Q: The target here is a DUF1064 domain-containing protein from Eubacteriales, and the sequence may be only one domain of it. The binder is a nanobody. Residues are numbered sequentially along each chain, not by an antibody scheme.
Target sequence: MPESEKRYYRDVILPKVACGLVVKVQEQIVFELLPEKAYCGLKLPKARYKPDFVLTYEDGTVEIVEVKSRFTRRMQRDYIYRRRLFIDLVAEPRGWKFTEWYADKED
Starting nanobody: QVQLQESGGGLVQAGGSLRVSCAASGRTVSDLYMAWFRQAPGKEREFLAAMLIGGGIVYGDSVRGRFTISRDYAKNSVDLQLDGLRPEDTAVYYCAALEVDRRGNVFEFEHYWGQGTQVTVSS

Predicted complex (target, then binder):
Amino acid sequence: MPESEKRYYRDVILPKVACGLVVKVQEQIVFELLPEKAYCGLKLPKARYKPDFVLTYEDGTVEIVEVKSRFTRRMQRDYIYRRRLFIDLVAEPRGWKFTEWYADKED
Amino acid sequence: QVQLQESGGGLVQAGGSLRVSCAASGRTVSDLYMAWFRQAPGKEREFLAAMLIGGGIVYGDSVRGRFTISRDYAKNSVDLQLDGLRPEDTAVYYCAALEVDRRGNVFEFEHYWGQGTQVTVSS
Repeated sequence: MPESEKRYYRDVILPKVACGLVVKVQEQIVFELLPEKAYCGLKLPKARYKPDFVLTYEDGTVEIVEVKSRFTRRMQRDYIYRRRLFIDLVAEPRGWKFTEWYADKED
Repeated sequence: QVQLQESGGGLVQAGGSLRVSCAASGRTVSDLYMAWFRQAPGKEREFLAAMLIGGGIVYGDSVRGRFTISRDYAKNSVDLQLDGLRPEDTAVYYCAALEVDRRGNVFEFEHYWGQGTQVTVSS
């Protein structure tokens, strides 16, 4: 687990768990967005998305959390497309919350 | 399996100090995530501070260096020193502990709560 993710877990997640607000925490869960298929002779692999954290709240609400840093932000060319696919195909139909947390913001 | 007992609350004048203590039984405090919360009448429970299993410390935004969390291994407790108390700090102060079990990609938690200790700050 990268240091920024460890910090989010310790500073944000654990207090929410301790006060009873979050009841389940998962990491490295893979969501399959699109199946493998063939089209016009092209073999198209599965499209997948792996968020940093999946939080389940006591009221049943699910929140997907992406922990970002300045470096990972610059290296994420395909992230914005995977994020959009995930939101449209998985999160929005289920009413799940999607949060980007920036580890290197000033405050 | 884990029992928590808060103590040290009471009545104090504004600007004063109190030390609240959370003694654990059934486990060593170094093996638990332990946290302090407070709840004033009609308000939501507020996170104050936590002591991580590895000894790291987290403070809530509202306490901003007025409160200090520490372990007391002789008493098997996690203590919260409350300095610069104000009338708005009046609340029941609760201790919580977590046992965390990681099974693959899932974190499972077991909660323990104390009964609370009243802190009242007069003008």
How does the starting design sit?

A: Mostly through CDR3, laid along the target strand V23 to Q26. Binder F107 shares a backbone H-bond with target V25, and binder N105 shares one with target E27. Binder F109 packs on target V17 and V25, while binder H111 reaches the backbone of target V17 and A18. Binder R102 forms a salt bridge with target E27. Beside the strand, binder Y33 (CDR1) rests on target L14 and binder L52 (CDR2) on target R10. The structures are computed, and every effect described here comes from how a structure prediction model scores the interface, not from a measurement.

Q: The first trial makes two CDR3 edits, V100L and N105K. What is at stake?

A: V100 only grazes target Y9, but N105 packs on target E27 as well as sharing its backbone H-bond. Together the edits are predicted to impair binding severely, so the template stays as it was. The model finds no reliable placement, leaving no new contacts to read. Lysine's charge is opposite to that of E27, so simple charge matching doesn't explain the loss.

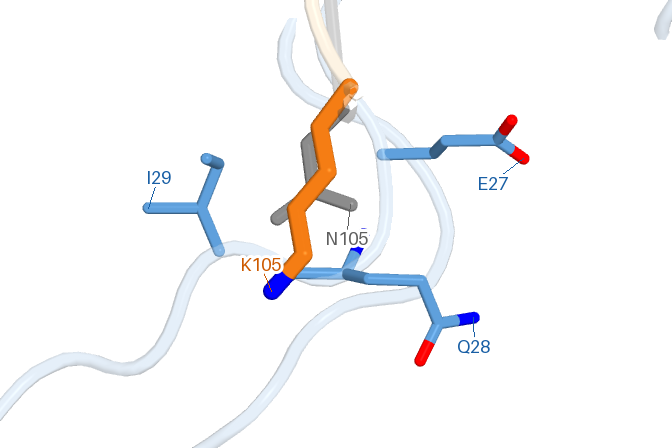
Close-up of N105K, with the old side chain gray, the new one orange and target residues E27, Q28 and I29 blue. In every panel, a dashed line is a polar contact in that particular model; the text follows the consensus of the predictions, so the two can differ.

Q: Next come L98H and V106F, also in CDR3. What do the old residues do?

A: L98 packs on target V17 and A18, and V106 on target K24 and Q26. With both edits, binding is predicted to be much impaired, and the template is kept. Again the pose is too uncertain to give contacts. One possible reason is that histidine, being more polar, suits the nonpolar V17 and A18 less well than leucine does.

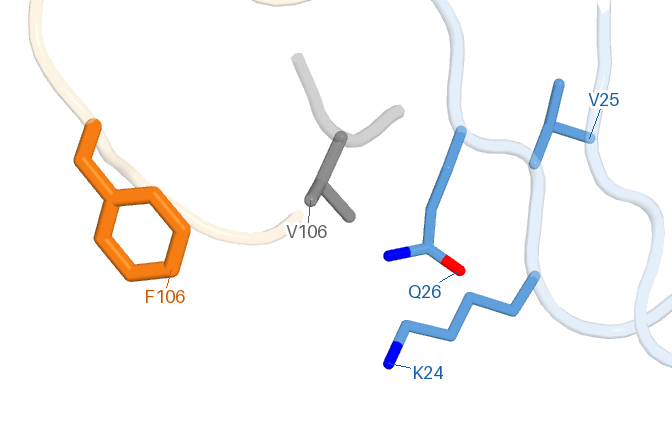
Close-up of V106F, laid onto the earlier design's pose, with target residues K24, V25 and Q26.

Q: What about R102L and H111L?

A: Both replace polar CDR3 side chains: R102 holds the salt bridge to target E27, and H111 H-bonds to the backbone of target V17 and A18. The pair is predicted to impair binding by a wide margin, and neither edit is carried forward. No trustworthy pose results. Leucine can supply neither a charge nor a side-chain H-bond, which probably contributes.

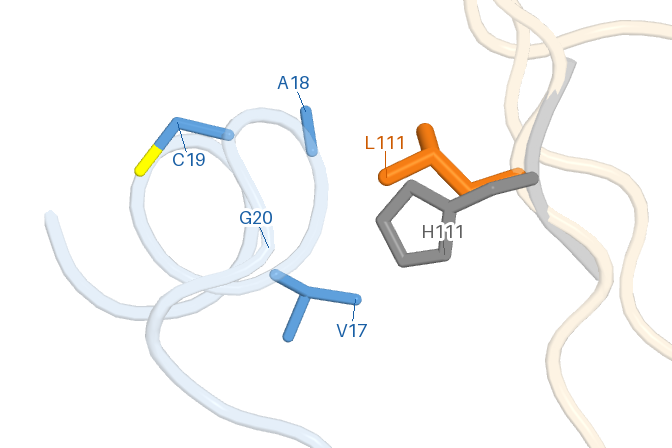
Close-up of H111L, laid onto the earlier design's pose, with target residues V17, A18, C19 and G20.

Q: The next trial changes two CDR3 aromatics, F107Y and F109Y. What do the phenylalanines touch?

A: F107 packs on target Y9, V25 and E27, and F109 on target V17 and V25. Predicted binding barely moves, so the template is unchanged. Y107 keeps the backbone H-bond with V25 and adds a side-chain H-bond to E27, while Y109 gains one to target Y9. Tyrosine keeps the aromatic ring, which likely explains why the swap is tolerated.

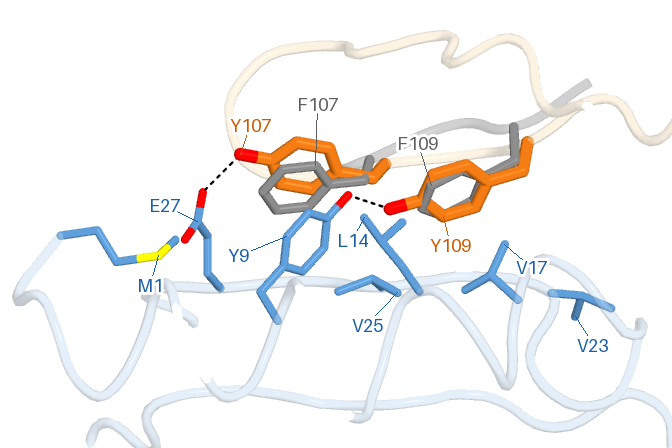
Close-up of F109Y and F107Y, with target residues M1, Y9, L14, V17, V23, V25 and E27.

Q: Now four edits at once: A35I in CDR1, L52F in CDR2, and N105D and V106G in CDR3. What do they replace?

A: A35 lightly touches target A18, L52 packs on target R10, N105 sits at target E27, and V106 covers target K24 and Q26. The set is predicted to impair binding heavily, and the template stands. No pose is reliable enough to describe. Aspartate brings a negative charge near negative E27, a plausible cost, but the four edits can't be separated.

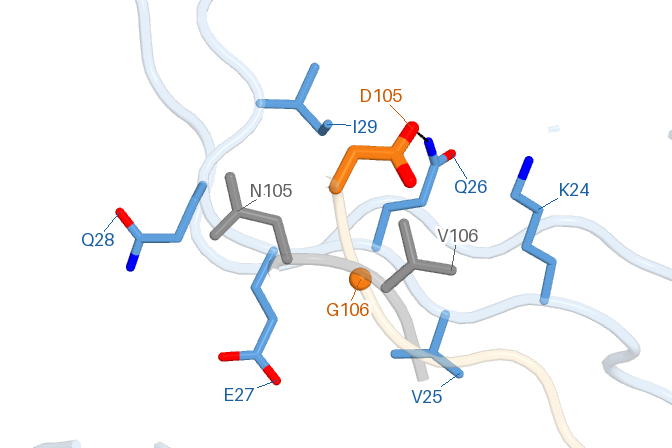
Close-up of N105D and V106G, with target residues K24, V25, Q26, E27, Q28 and I29.

Q: The two tyrosine edits return, F107Y and F109Y, now with G56R in CDR2 and N105W in CDR3. What was at the new positions?

A: G56 has no steady contact with the target, and N105 packs on target E27. This combination is predicted to improve binding greatly, and all four edits enter the template. R56 H-bonds to the backbone of target R10. W105 keeps the backbone H-bond with E27 and spreads onto target Q28, while Y109 adds a backbone H-bond with target V23. Since the tyrosines alone changed little, the gain probably depends on R56, W105 or the combination.

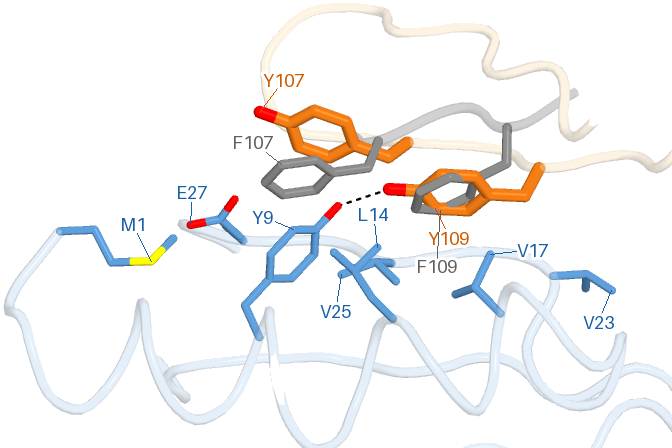
Close-up of F109Y and F107Y, with target residues M1, Y9, L14, V17, V23, V25 and E27.

Q: From that template, Y33I in CDR1 and V58T in CDR2. What do Y33 and V58 contribute?

A: Y33 packs on target L14, and V58 on target P15. The pair is predicted to improve binding plainly, and both edits are kept. I33 makes only light contact with target L14 and A18, and T58 stays on P15. Elsewhere, binder R56 now forms a salt bridge with target D11. That pairing of opposite charges may help, though the edited residues' own contacts don't explain the gain.

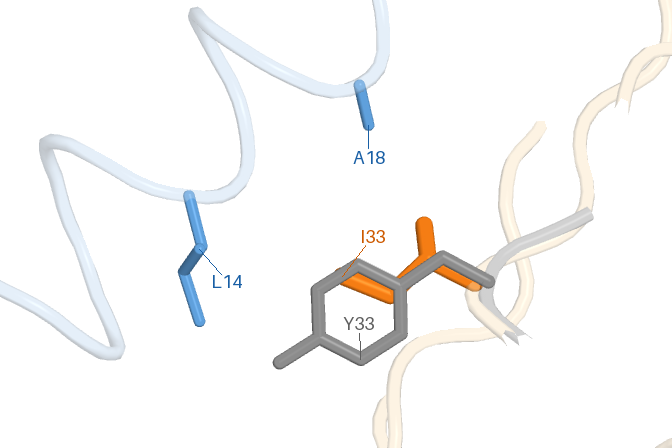
Close-up of Y33I, with target residues L14 and A18.

Q: Then L98V and E108T, both in CDR3?

A: L98 packs on target V17, and E108 lies against target K24. Here too the edits are predicted to improve binding plainly, and both join the template. Yet V98 only skims target V17 and A18, and T108 only skims target V23 and K24. I33 now packs on A18, but the contacts offer no clear reason for the gain.

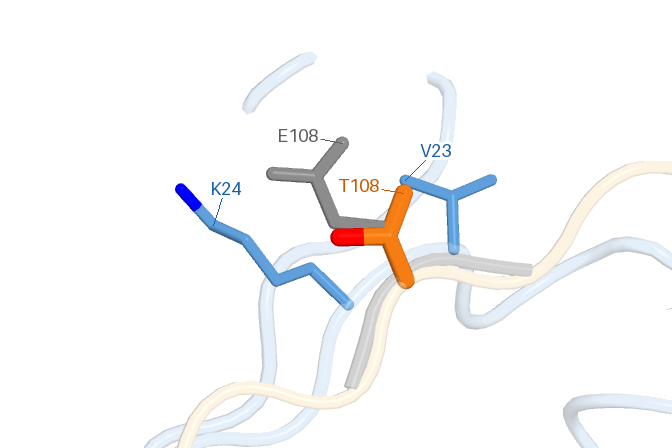
Close-up of E108T, with target residues V23 and K24.

Q: What if W105N restores the starting residue, alongside H111F?

A: W105 packs on target E27 and Q28, and H111 H-bonds to the backbone of target A18. Binding is predicted to be severely impaired, so the template keeps W105 and H111. N105 still covers E27 and Q28 and retains the backbone H-bond. F111 packs on target G20 but loses the link to A18. Phenylalanine's side chain can't H-bond, which may be part of the cost.

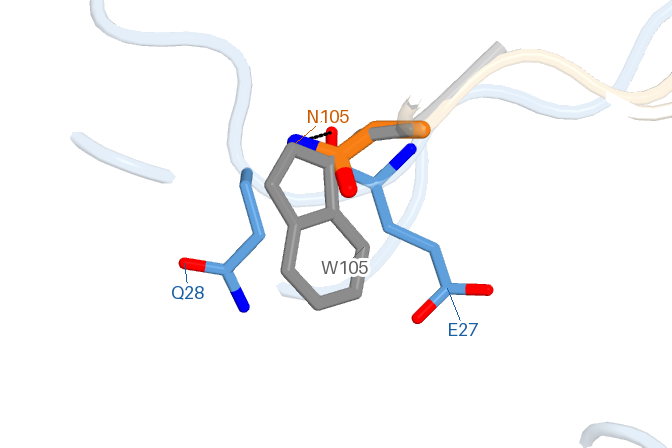
Close-up of W105N, with target residues E27 and Q28.

Q: Another set of four: I33L, L52Y, R56E and V98P. Where do these sit?

A: I33 (CDR1) packs on target A18. In CDR2, L52 packs on target L14 and P15, and R56 on target R10 despite their like charges. V98 (CDR3) brushes target V17 and A18. Together the edits are predicted to impair binding greatly, and none is adopted. Y52 moves to target Y9, P98 has no steady contact, and T58 loses P15. E56 lies near target E3, so repulsion between like charges may contribute.

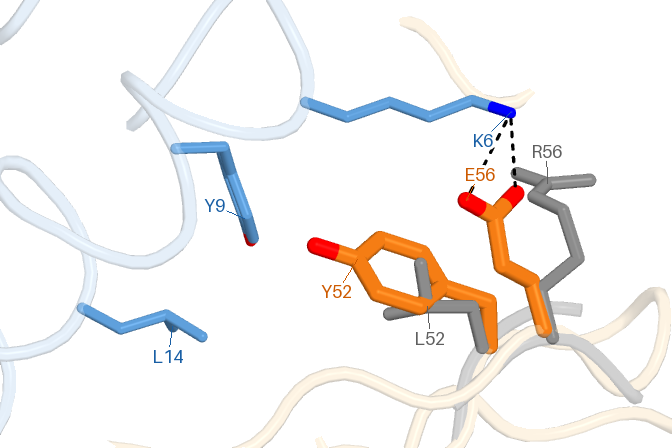
Close-up of L52Y and R56E, with the old binder laid onto the new pose and target residues K6, Y9 and L14.

Q: And A35P, L52Y, Y107S and Y109A?

A: A35 barely meets target A18, and L52 packs on target L14 and P15. Y107 and Y109 carry the strand contacts, with backbone H-bonds to target V25 and V23. The set is predicted to impair binding drastically, and the template remains. The binder shifts, and none of the four new residues holds a steady contact. Serine and alanine are probably too small to replace two tyrosines.

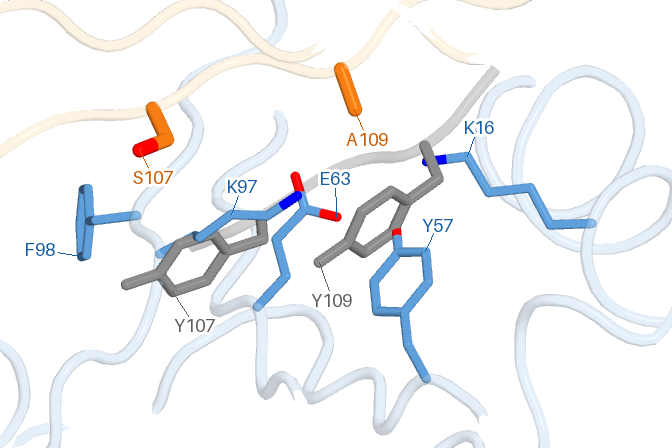
Close-up of Y109A and Y107S, with the old binder laid onto the new pose and target residues K16, Y57, E63, K97 and F98.

Q: Next, I33Y, R56Q, T108L and Y109F. What is being replaced?

A: I33 packs on target A18, R56 on target R10, and T108 skims target V23 and K24. Y109 H-bonds to target Y9 and packs on target V17, V23 and V25. The combination is predicted to impair binding strongly, and it is dropped. Y33 returns to L14, Q56 stays on R10, L108 packs on K24, and F109 keeps its packing and backbone H-bond but not the link to Y9. L52 and T58 both lose P15. The contacts don't single out a culprit.

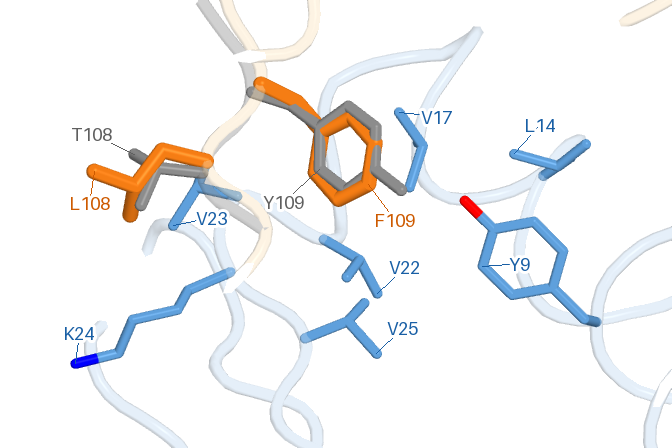
Close-up of Y109F and T108L, with target residues Y9, L14, V17, V22, V23, K24 and V25.

Q: A smaller trial: Y107I with Y109F?

A: Y107 packs on target V25 and E27 and H-bonds to both, while Y109 fills the place by target V17, V23 and V25. Predicted binding is badly impaired, and the template holds. The pose shifts: I107 has no steady contact, F109 loses its backbone H-bond, and W105 leaves its H-bond with E27 to pack on target M1. Isoleucine lacks both the ring and the hydroxyl of Y107, a likely weakness.

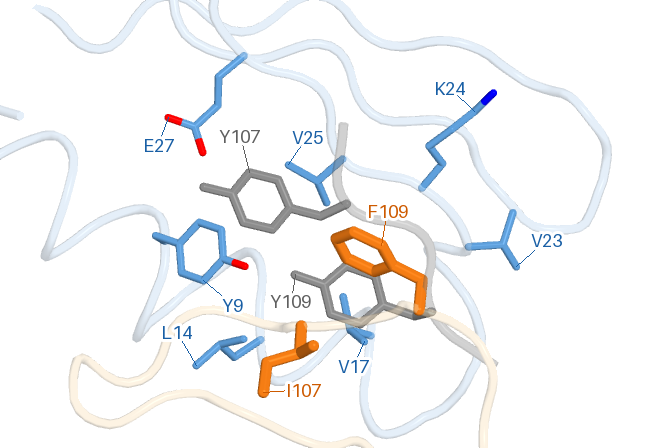
Close-up of Y109F and Y107I, with target residues Y9, L14, V17, V23, K24, V25 and E27.

Q: T108L and Y109F now come with I33P and L52N. How does that set compare?

A: The old residues are I33 on target A18, L52 on target L14 and P15, T108 near target K24, and Y109 among the target valines. Predicted binding is about unchanged, so the template stays. P33 touches lightly, N52 keeps P15, L108 packs on K24, and F109 keeps its backbone H-bond with V23. T108L and Y109F are therefore unlikely, by themselves, to explain the large loss seen with I33Y and R56Q.

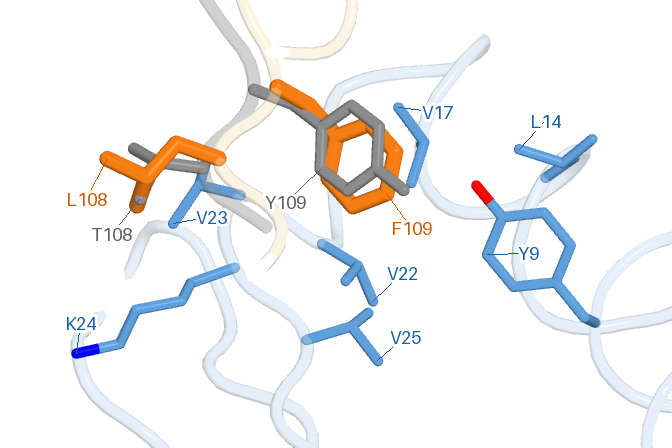
Close-up of Y109F and T108L, with target residues Y9, L14, V17, V22, V23, K24 and V25.

Q: What of V98L, a return to the starting residue, with Y109Q?

A: V98 lightly touches target V17 and A18, and Y109 packs on target V17, V23 and V25. The pair is predicted to impair binding severely, and neither edit is kept. No dependable pose emerges. Earlier templates carried L98, so Q109 is the likelier problem: it puts a polar, non-aromatic side chain among valines.

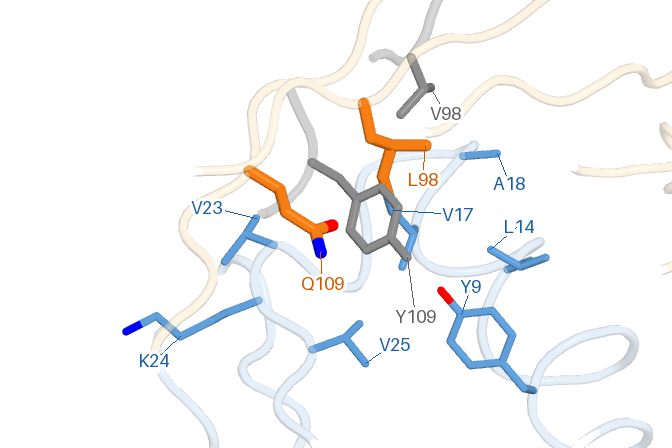
Close-up of Y109Q and V98L, with target residues Y9, L14, V17, A18, V23, K24 and V25.

Q: And T108I with Y109D?

A: T108 skims target V23 and K24, and Y109 has the same valine contacts as before. Binding is again predicted to be greatly impaired, and the template is unchanged. The model can't place this variant with confidence. A negative charge among V17, V23 and V25 is a probable reason, though T108I isn't tested alone.

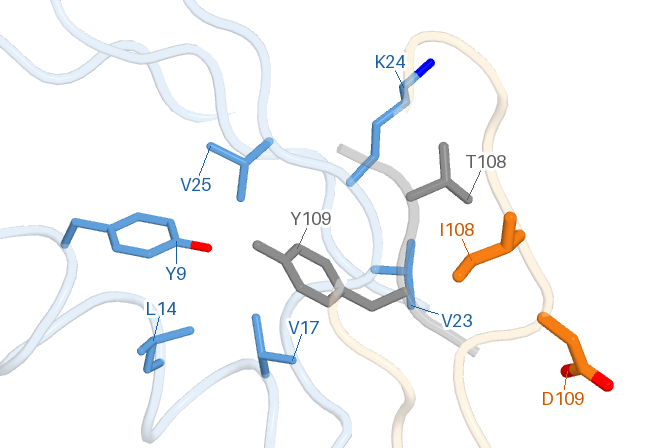
Close-up of Y109D and T108I, laid onto the earlier design's pose, with target residues Y9, L14, V17, V23, K24 and V25.

Q: Which design stands at the end?

A: The template formed by L98V and E108T. It carries Y33I, G56R, V58T, L98V, N105W, F107Y, E108T and F109Y, and is predicted to bind far better than the start.
Final nanobody: QVQLQESGGGLVQAGGSLRVSCAASGRTVSDLIMAWFRQAPGKEREFLAAMLIGGRITYGDSVRGRFTISRDYAKNSVDLQLDGLRPEDTAVYYCAAVEVDRRGWVYTYEHYWGQGTQVTVSS

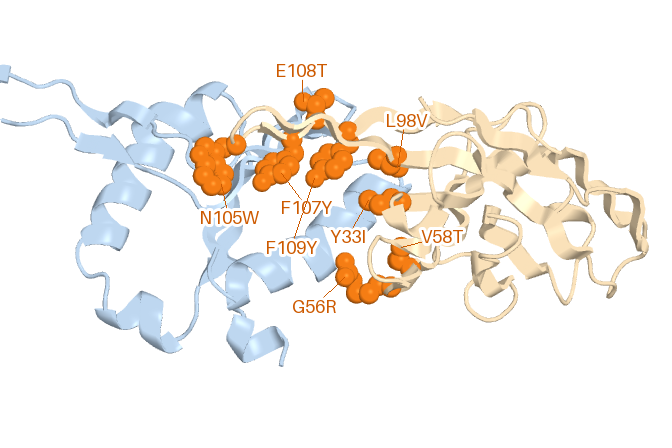
The whole final complex, with the target pale blue, the binder pale orange and the side chains that differ from the start shown as orange spheres.

Q: So what does this target want from a binder?

A: The predictions favor a CDR3 that pairs with the target strand and sets aromatic side chains against it. Position 107 suits phenylalanine or tyrosine; isoleucine and serine appear only in losing sets. Position 109 also accepts either aromatic, while alanine, glutamine and aspartate all accompany large losses. Tryptophan at 105 is favored for covering target E27 and Q28, and histidine at 111 for reaching the backbone of A18.

Around that core, the best design has arginine at 56, near target R10 and D11, and small or medium side chains at 33, 58 and 98 facing L14, P15, V17 and A18. Leucine at 52 packs on L14 and P15, though asparagine is tolerated in one set. What to avoid, on these predictions, is a charged or small residue at 109, loss of the aromatic at 107, and a negative charge at 56. Most of these edits were tried in company, so the advice for any single position remains tentative.